Student: The target is an acyl carrier protein from Streptomycetaceae: MNIKSRLEKIWAAHLECEDDFQSSDFFDCGGTSVTAVHLAADIQEEFGVEIDALEVVTHGDFLLLVNLIAERVAADSEGGH

The starting antibody Fv, with each chain numbered sequentially, is: VH: QVQLVQSGAEVKQPGSSVKVSCKTSGDTSDIQLINWVRQAPGQGLEWMGGIIPDVGIAKYAQRFQGRLLITADESATSVYMELSSLRSDDTAVYYCARLVFDLDTRELREYWGQGTLVTVSS VL: DIQMTQSPSSLSASVGDRVTITCRASQGISSNLAWYQQKPGKVPKLLIYAANRLASGVPSRFSGSGSGTDFTLTISSLQPEDVATYYCQKFSFSHSTFGQGTKVDIK

Computed backbone of the complex, before any changes:
């Protein structure tokens, strides 16, 4: 339901994570070019927003990525309403 | 220290194609993206497209759709661009640029090839 | 489709001056902006990425700011070796665009 828990599922599917997602970092979890592309694609499909692979890299902190997605979802909803 | 080596200068006729190579080096475990950027004489930089070699996914600037193809070999150590239907205003220096994210330091580094002059003679 | 417009097109300043260059995107690009330096006869060099993050090996007198559509590159104290053309770029894999460039000279 919420963006954070939905991203946790996508994150865990692509990365080798510790149990605490709130402190997780893409790079500490074994992120690569391949996982950045796949993570971005799954985020775009799950949330219906544009997210670039480079943004996954530059927002590698889990909570930063949650915030970016939230901003994009809110912007799309305002444009749609 | 040069990390990217491009193929040599070319002189082409209008209507022909050119294929420029870019050989990369370094650890492929890093996150990397190869961009192709050109610069006409006395002009600014123009992004043409890019590729993530490990995945083989390429993206193109709209103006080059249909005549630009960016590829990587199976080892992801060489990247190519092929520009078809050449015109005189395609005369430029063509650069490959490798964006690498260092996993240990979390720093972005970008390395540029030496450039390949393509001259489309009239 | 996004246009990147730099201002000014050129400037001259004295050594030690604070120099400011602006870049405006035609649509919001969040913080997906890079700044490049190109000295005459040289290949371009990445200075700033993600709007405000200094690239490896870049002097701390360079800084970036902004988000959305309006971005600024600042050189806190211009040095003779900073004579170059500076470009902004929408910094993304899916689509990228350079600004037209800003030429910086010493008076």
């Amino acid at each position: 339901m919420n963006i954070k828990s939905r991203l946790e599922k996508i994150w865990a599917a692509h990365l080798e994570c510790e149990d605490d997602f709130q402190s997780s970092d893409f790079f500490d979890c074994g992120g690569t070019s391949v996982t950045a592309v796949h993570l971005a694609a799954d985020i775009q499909e799950e949330f219906g927003v544009e997210i670039d692979a480079l943004e996954v890299v530059t927002h590698g902190d889990f909570l930063l990525l949650v915030n970016l997605i939230a901003e994009r979802v809110a912007a799309d909803s305002e444009g749609g309403h | 220290q040069v990390q990217l080596v491009q193929s040599g200068a070319e002189v082409k006729q209008p209507g022909s194609s050119v294929k420029v190579s870019c050989k990369t080096s370094g650890d492929t475990s890093d996150i990397q993206l190869i961009n192709w950027v050109r610069q006409a004489p006395g002009q600014g930089l123009e992004w043409m497209g890019g590729i993530i070699p490990d995945v083989g996914i390429a993206k193109y600037a709209q103006r080059f759709q249909g005549r630009l193809l960016i590829t990587a070999d199976e080892s992801a150590t060489s990247v190519y661009m092929e520009l078809s239907s050449l015109r005189s205003d395609d005369t430029a220096v063509y650069y490959c640029a490798r964006l690498v994210f260092d996993l240990d330091t979390r720093e972005l580094r970008e390395y540029w090839g030496q450039g390949t002059l393509v001259t489309v003679s009239s | 489709d996004i246009q990147m417009t730099q201002s000014p097109s050129s400037l001259s300043a004295s050594v030690g001056d604070r120099v400011t260059i602006t870049c405006r995107a035609s649509q919001g690009i969040s913080s997906n902006l890079a700044w490049y330096q190109q000295k005459p006869g040289k290949v371009p060099k990445l200075l700033i990425y993600a709007a405000n993050r200094l690239a490896s090996g870049v002097p701390s007198r360079f800084s970036g700011s902004g988000s959305g559509t309006d971005f600024t590159l600042t050189i806190s104290s211009l040095q003779p070796e900073d004579v170059a053309t500076y470009y902004c770029q929408k910094f993304s894999f899916s689509h990228s665009t350079f600004g037209q460039g800003t030429k910086v000279d010493i008076k």

Tutor: Every structure and binding outcome here is a computed prediction, not a laboratory measurement.

Student: For the first round, assess whether heavy-chain I31N+V55I damages binding to the target.

Tutor: It doesn't; predicted binding improves, and both mutations stay. In CDR-H1, Ile31 lies against target Phe26, Phe27, Thr32, Ser33 and Val57. Asn31 keeps the Thr32 contact and hydrogen-bonds to the Ser33 backbone, so a polar amide may suit this spot. In CDR-H2, Ile55 meets target Val34 just as valine does.

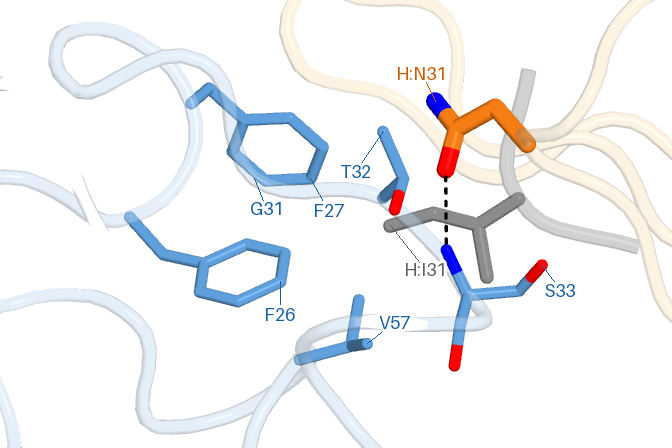
Heavy-chain I31N, with the old side chain gray, the new one orange, and target residues including Phe27, Thr32 and Ser33 blue. Only one of the repeated predictions is pictured each time, with dashes for its possible hydrogen bonds; only those that persist from model to model count as bonds in the text.

Student: Would heavy-chain D104F + light-chain S94D hurt how this binder sticks?

Tutor: No, it's predicted to help, so both are kept. Heavy-chain position 104, in CDR-H3, has no lasting target contact either way. In CDR-L3, Asp94 keeps the backbone hydrogen bond to target Asp52 but loses serine's side-chain bond, while light-chain Ser92 gains contact with that aspartate. These contacts don't readily explain the gain.

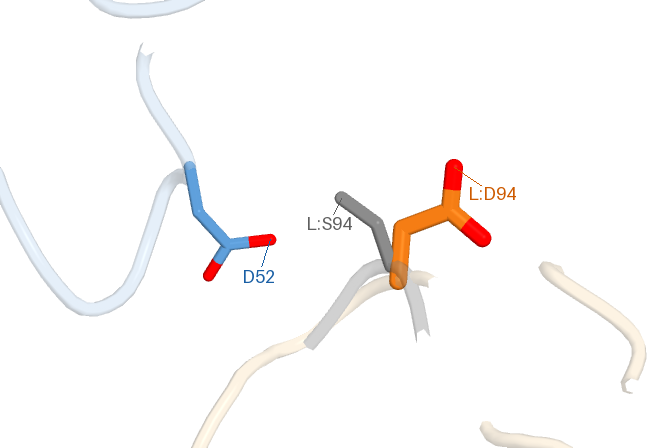
Light-chain S94D beside target Asp52.

Student: Tighter or looser binding after light-chain F93E?

Tutor: Much looser, by prediction, so it is dropped. Phe93 in CDR-L3 rests against target Val37 and Ala53, and its backbone bonds to target Asp52. The variant cannot be placed reliably on the target. Glutamate probably fits poorly on a nonpolar patch next to an acid.

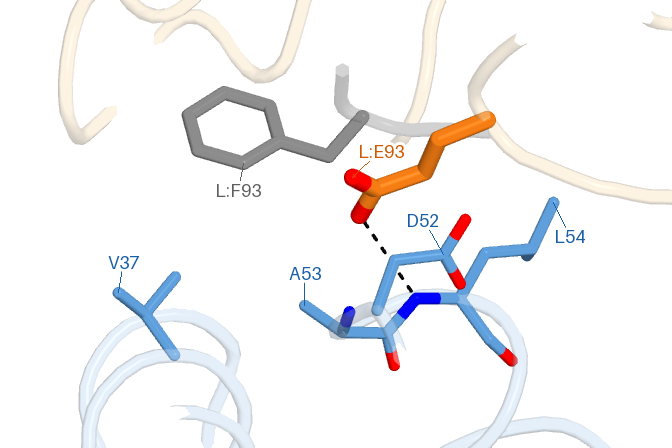
Light-chain F93E with target Val37, Asp52, Ala53 and Leu54.

Student: Assess whether heavy-chain N31S + light-chain F93N damages binding.

Tutor: It does; predicted binding suffers greatly, and neither is kept. Beforehand, heavy-chain Asn31 touches target Thr32 and light-chain Phe93 covers target Val37 and Ala53; afterward, no dependable arrangement emerges. Losing the ring is a plausible cause, given the previous round, but Ser31 may contribute.

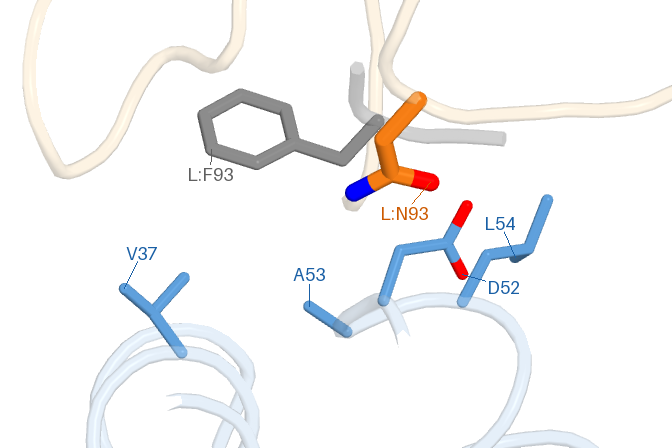
Light-chain F93N with target Val37, Asp52, Ala53 and Leu54.

Student: Would heavy-chain I55V + light-chain Y49D hurt binding?

Tutor: Yes, it's predicted to hurt, so the best design so far stands. Heavy-chain Val55 still meets target Val34. In the light-chain framework, Tyr49 grazes target Thr58, whereas Asp49 has no regular partner. Light-chain Ala50 and Arg53 also lose interactions with Thr58, suggesting that the new charge unsettles this area, though the mutations aren't separated.

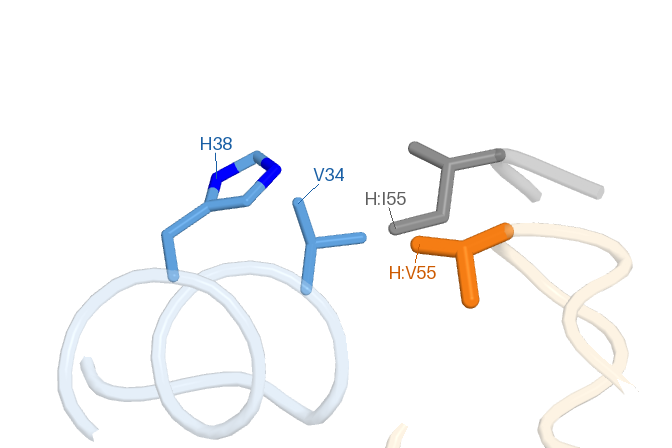
Heavy-chain I55V with target Val34 and His38.

Student: Tighter or looser after heavy-chain N31Q + light-chain A50W?

Tutor: Far looser in the prediction, and both are discarded. Heavy-chain Gln31 retains the contact with target Thr32. In CDR-L2, Ala50 touches target Thr58, while Trp50 spreads across Leu54, Glu55, Thr58 and His59, hydrogen-bonding to Thr58 and His59. However, heavy-chain Ile52 and light-chain Arg53 and Phe93 lose contacts. The bulky ring may gain its place at the expense of the wider fit.

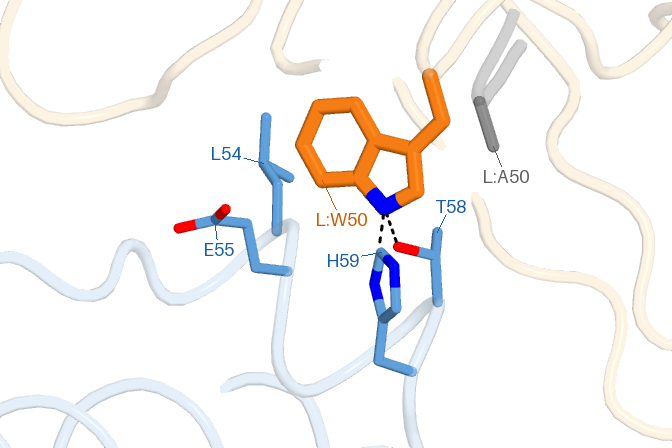
Light-chain A50W with target Leu54, Glu55, Thr58 and His59.

Student: Assess whether heavy-chain N31I alone damages binding.

Tutor: It does; computed binding suffers, so Asn31 stays. Isoleucine adds target Phe27 and Val57 to the existing Thr32 contact, but light-chain Arg53 and Phe93 lose their packing on target Thr58 and Val37, respectively. This reversal isolates a preference for asparagine over isoleucine, perhaps through how the whole binder sits.

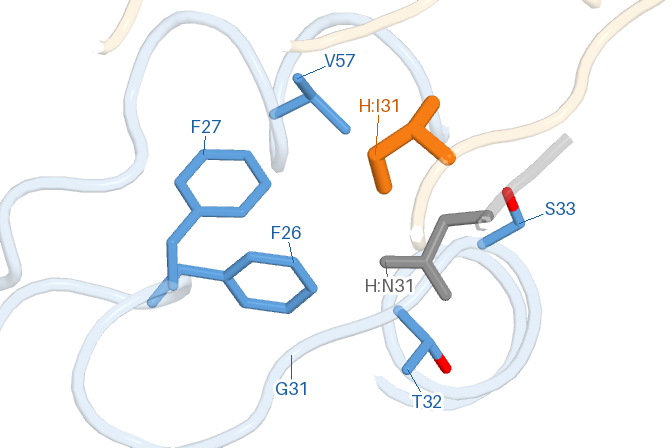
Heavy-chain N31I with target residues including Phe27, Thr32 and Val57.

Student: Would heavy-chain N31T+I55W hurt how it sticks?

Tutor: Yes, it's predicted to hurt badly, and neither goes forward. Thr31 gives up target Thr32 and only brushes Ser33, while Trp55 meets target Val37 instead of Val34. Heavy-chain Ile52 loses its hold on target Ser33 and Val37. Tryptophan may be too large here, although threonine could share the blame.

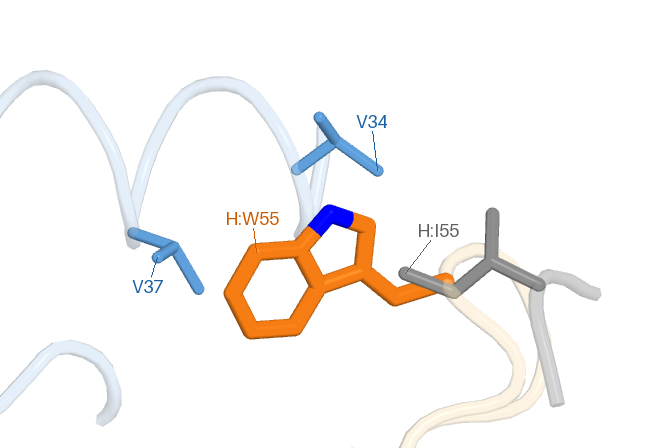
Heavy-chain I55W near target Val34 and Val37, with the old binder overlaid on the new pose.

Student: Tighter or looser after light-chain N32S?

Tutor: Tighter, as modelled, making this the best design so far. In CDR-L1, Asn32 touches and hydrogen-bonds to target Glu55. Ser32 does the same and also bonds to target Arg72. The binder shifts: heavy-chain Leu108 reaches target Val57 and Thr58, and heavy-chain Ile55 reaches target Val37, while heavy-chain Asn31, Ile52 and Leu99 lose contacts. The shorter polar side chain seems to allow a better seating.

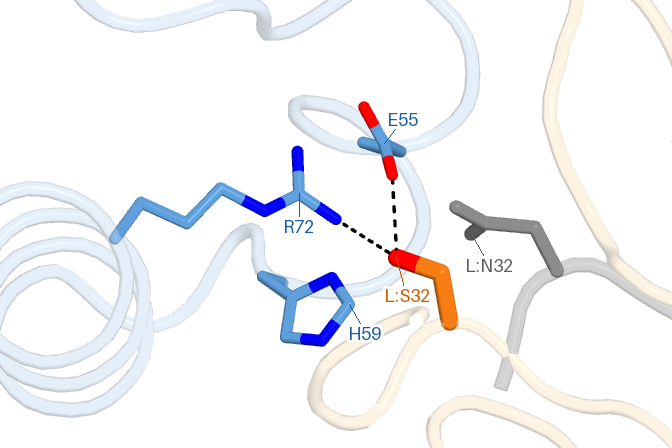
Light-chain N32S with target Glu55, His59 and Arg72.

Student: Assess whether heavy-chain L103K + light-chain H95D damages binding.

Tutor: It doesn't; predicted binding improves, and both carry forward. Neither position, in CDR-H3 and CDR-L3 respectively, consistently touches the target before or after, so contacts leave this gain unexplained.

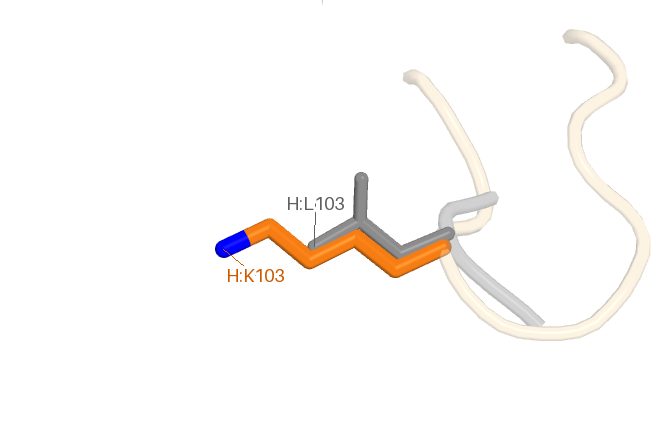
Heavy-chain L103K, with no target residue near enough to draw.

Student: Would heavy-chain D30S hurt binding?

Tutor: No, the prediction shows no real effect, and Asp30 remains. This CDR-H1 aspartate lies against target Thr32 and bonds through its backbone to target Ser33. Serine lets those contacts go, but heavy-chain Gln32 settles against the same residues, which may compensate.

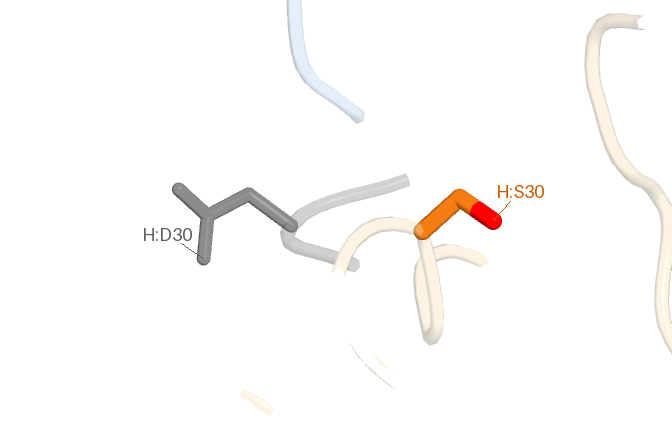
Heavy-chain D30S, with the old binder overlaid on the new pose and no target residue near enough to draw.

Student: Tighter or looser after light-chain R53H?

Tutor: Neither, really, by prediction, so Arg53 stays. From CDR-L2, arginine now only skims target Thr58, Gly60, Asp61 and Leu64. Histidine sits against Leu64, apparently an even trade.

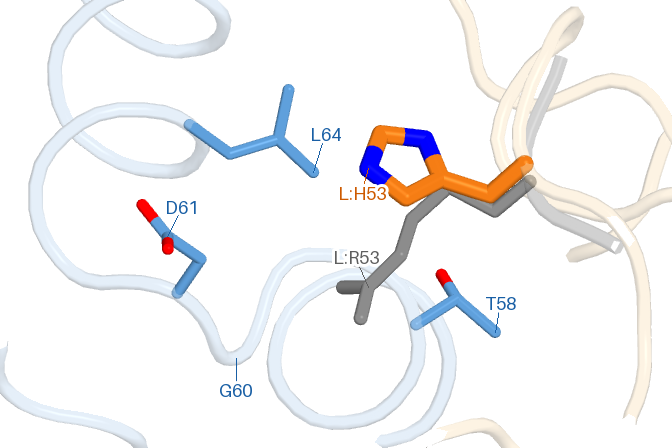
Light-chain R53H with target Thr58, Gly60, Asp61 and Leu64.

Student: Assess whether heavy-chain I57F + light-chain I29D damages binding.

Tutor: It does; predicted binding suffers severely, and both are dropped. Ile57 in CDR-H2 only grazes target Val37, as Ile29 in CDR-L1 does target Arg72, and the variant has no trustworthy placement. Such light contacts explain little. A nonpolar residue at light-chain position 29 often anchors its loop, so aspartate might distort it, but neither mutation is tested alone.

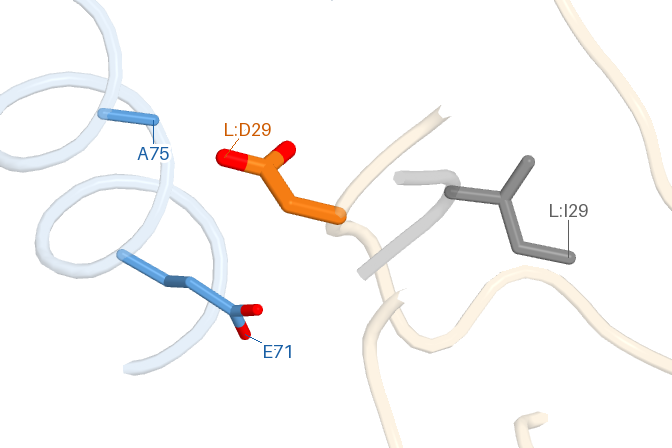
Light-chain I29D near target Glu71 and Ala75, with the variant overlaid on the earlier design's pose.

Student: Would heavy-chain D30P+I55F hurt how it sticks?

Tutor: No, little effect is expected, and the pair isn't adopted. Pro30 loses aspartate's contacts with target Thr32 and Ser33. Phe55 keeps isoleucine's contacts with target Val34 and Val37 and adds His38. The changes may offset each other, or each may matter little.

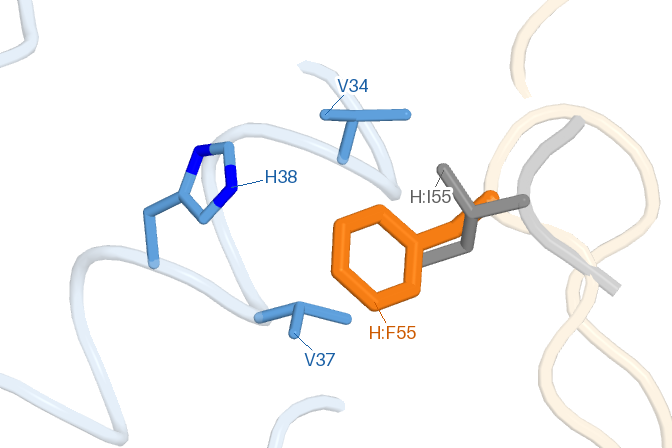
Heavy-chain I55F with target Val34, Val37 and His38.

Student: Tighter or looser after light-chain S32A?

Tutor: Looser, in the prediction, so Ser32 is retained. Alanine lacks the hydroxyl, loses the hydrogen bonds to target Glu55 and Arg72, and hardly reaches Glu55. The binder shifts, and heavy-chain Leu33, Ile55 and Leu108 lose contacts. Serine's advantage therefore seems to require hydrogen bonding as well as small size.

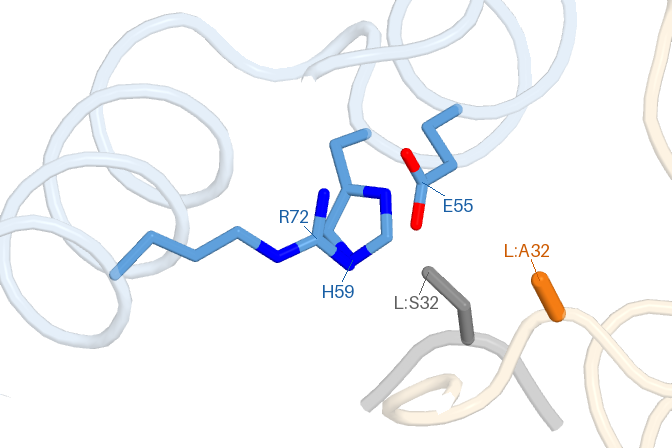
Light-chain S32A with target Glu55, His59 and Arg72.

Student: Assess whether heavy-chain L33V+L108N damages binding.

Tutor: It does; modelled binding suffers, and neither is kept. In CDR-H1, Val33 preserves leucine's contact with target Leu54. In CDR-H3, Leu108 presses against target Phe27, Val57 and Thr58, which Asn108 only brushes. Heavy-chain Ile55 also loses target Val34. Asparagine probably covers that largely nonpolar patch poorly, though Val33 may contribute.

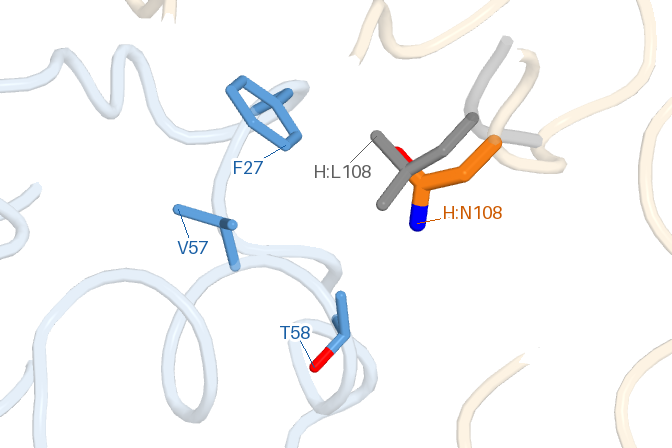
Heavy-chain L108N with target Phe27, Val57 and Thr58.

Student: Which design comes out best overall?

Tutor: The one carrying heavy-chain I31N+V55I+L103K+D104F and light-chain N32S+S94D+H95D. Its predicted binding is far better than the starting design's, and its interface is modelled with confidence.

Its sequence is: VH: QVQLVQSGAEVKQPGSSVKVSCKTSGDTSDNQLINWVRQAPGQGLEWMGGIIPDIGIAKYAQRFQGRLLITADESATSVYMELSSLRSDDTAVYYCARLVFDKFTRELREYWGQGTLVTVSS VL: DIQMTQSPSSLSASVGDRVTITCRASQGISSSLAWYQQKPGKVPKLLIYAANRLASGVPSRFSGSGSGTDFTLTISSLQPEDVATYYCQKFSFDDSTFGQGTKVDIK

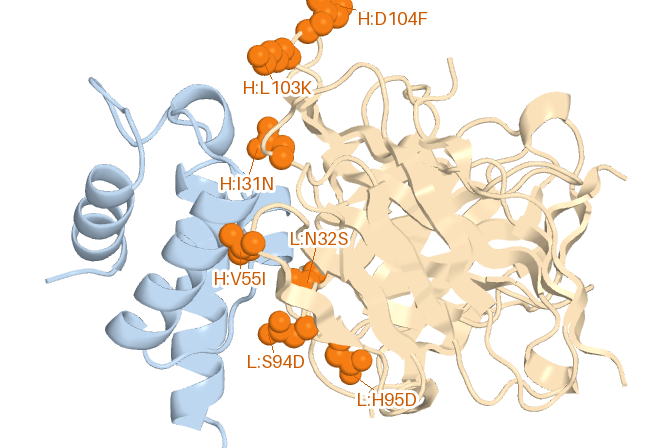
The whole final complex, with the target pale blue, the binder pale orange, and side chains that differ from the start as orange spheres.

Student: What does this target want from a binder?

Tutor: The predictions favor nonpolar side chains over its nonpolar patches. Heavy-chain Leu108 and Phe101 cover target Phe27, heavy-chain Leu33 and light-chain Phe91 meet target Leu54, and heavy-chain Ile55 lies on target Val34 and Val37. Phenylalanine is favored at light-chain position 93, whose backbone joins that of light-chain Asp94 in bonding to target Asp52.

They also favor compact polar residues at particular sites: light-chain Ser32, between target Glu55 and Arg72, over asparagine or alanine, and heavy-chain Asn31 over isoleucine. The CDR-H1 backbone bonds to target Ser33, and heavy-chain Arg106 forms a salt bridge with target Asp28. Heavy-chain position 30 and light-chain position 53 tolerate the replacements tried.

The predictions argue against glutamate at light-chain position 93. Less certainly, because the mutations come in pairs, they disfavor asparagine there or at heavy-chain 108, aspartate at light-chain 29 or 49, and tryptophan at light-chain 50 or heavy-chain 55. Overall, they favor preserving the fit of both chains over adding contacts at a single site.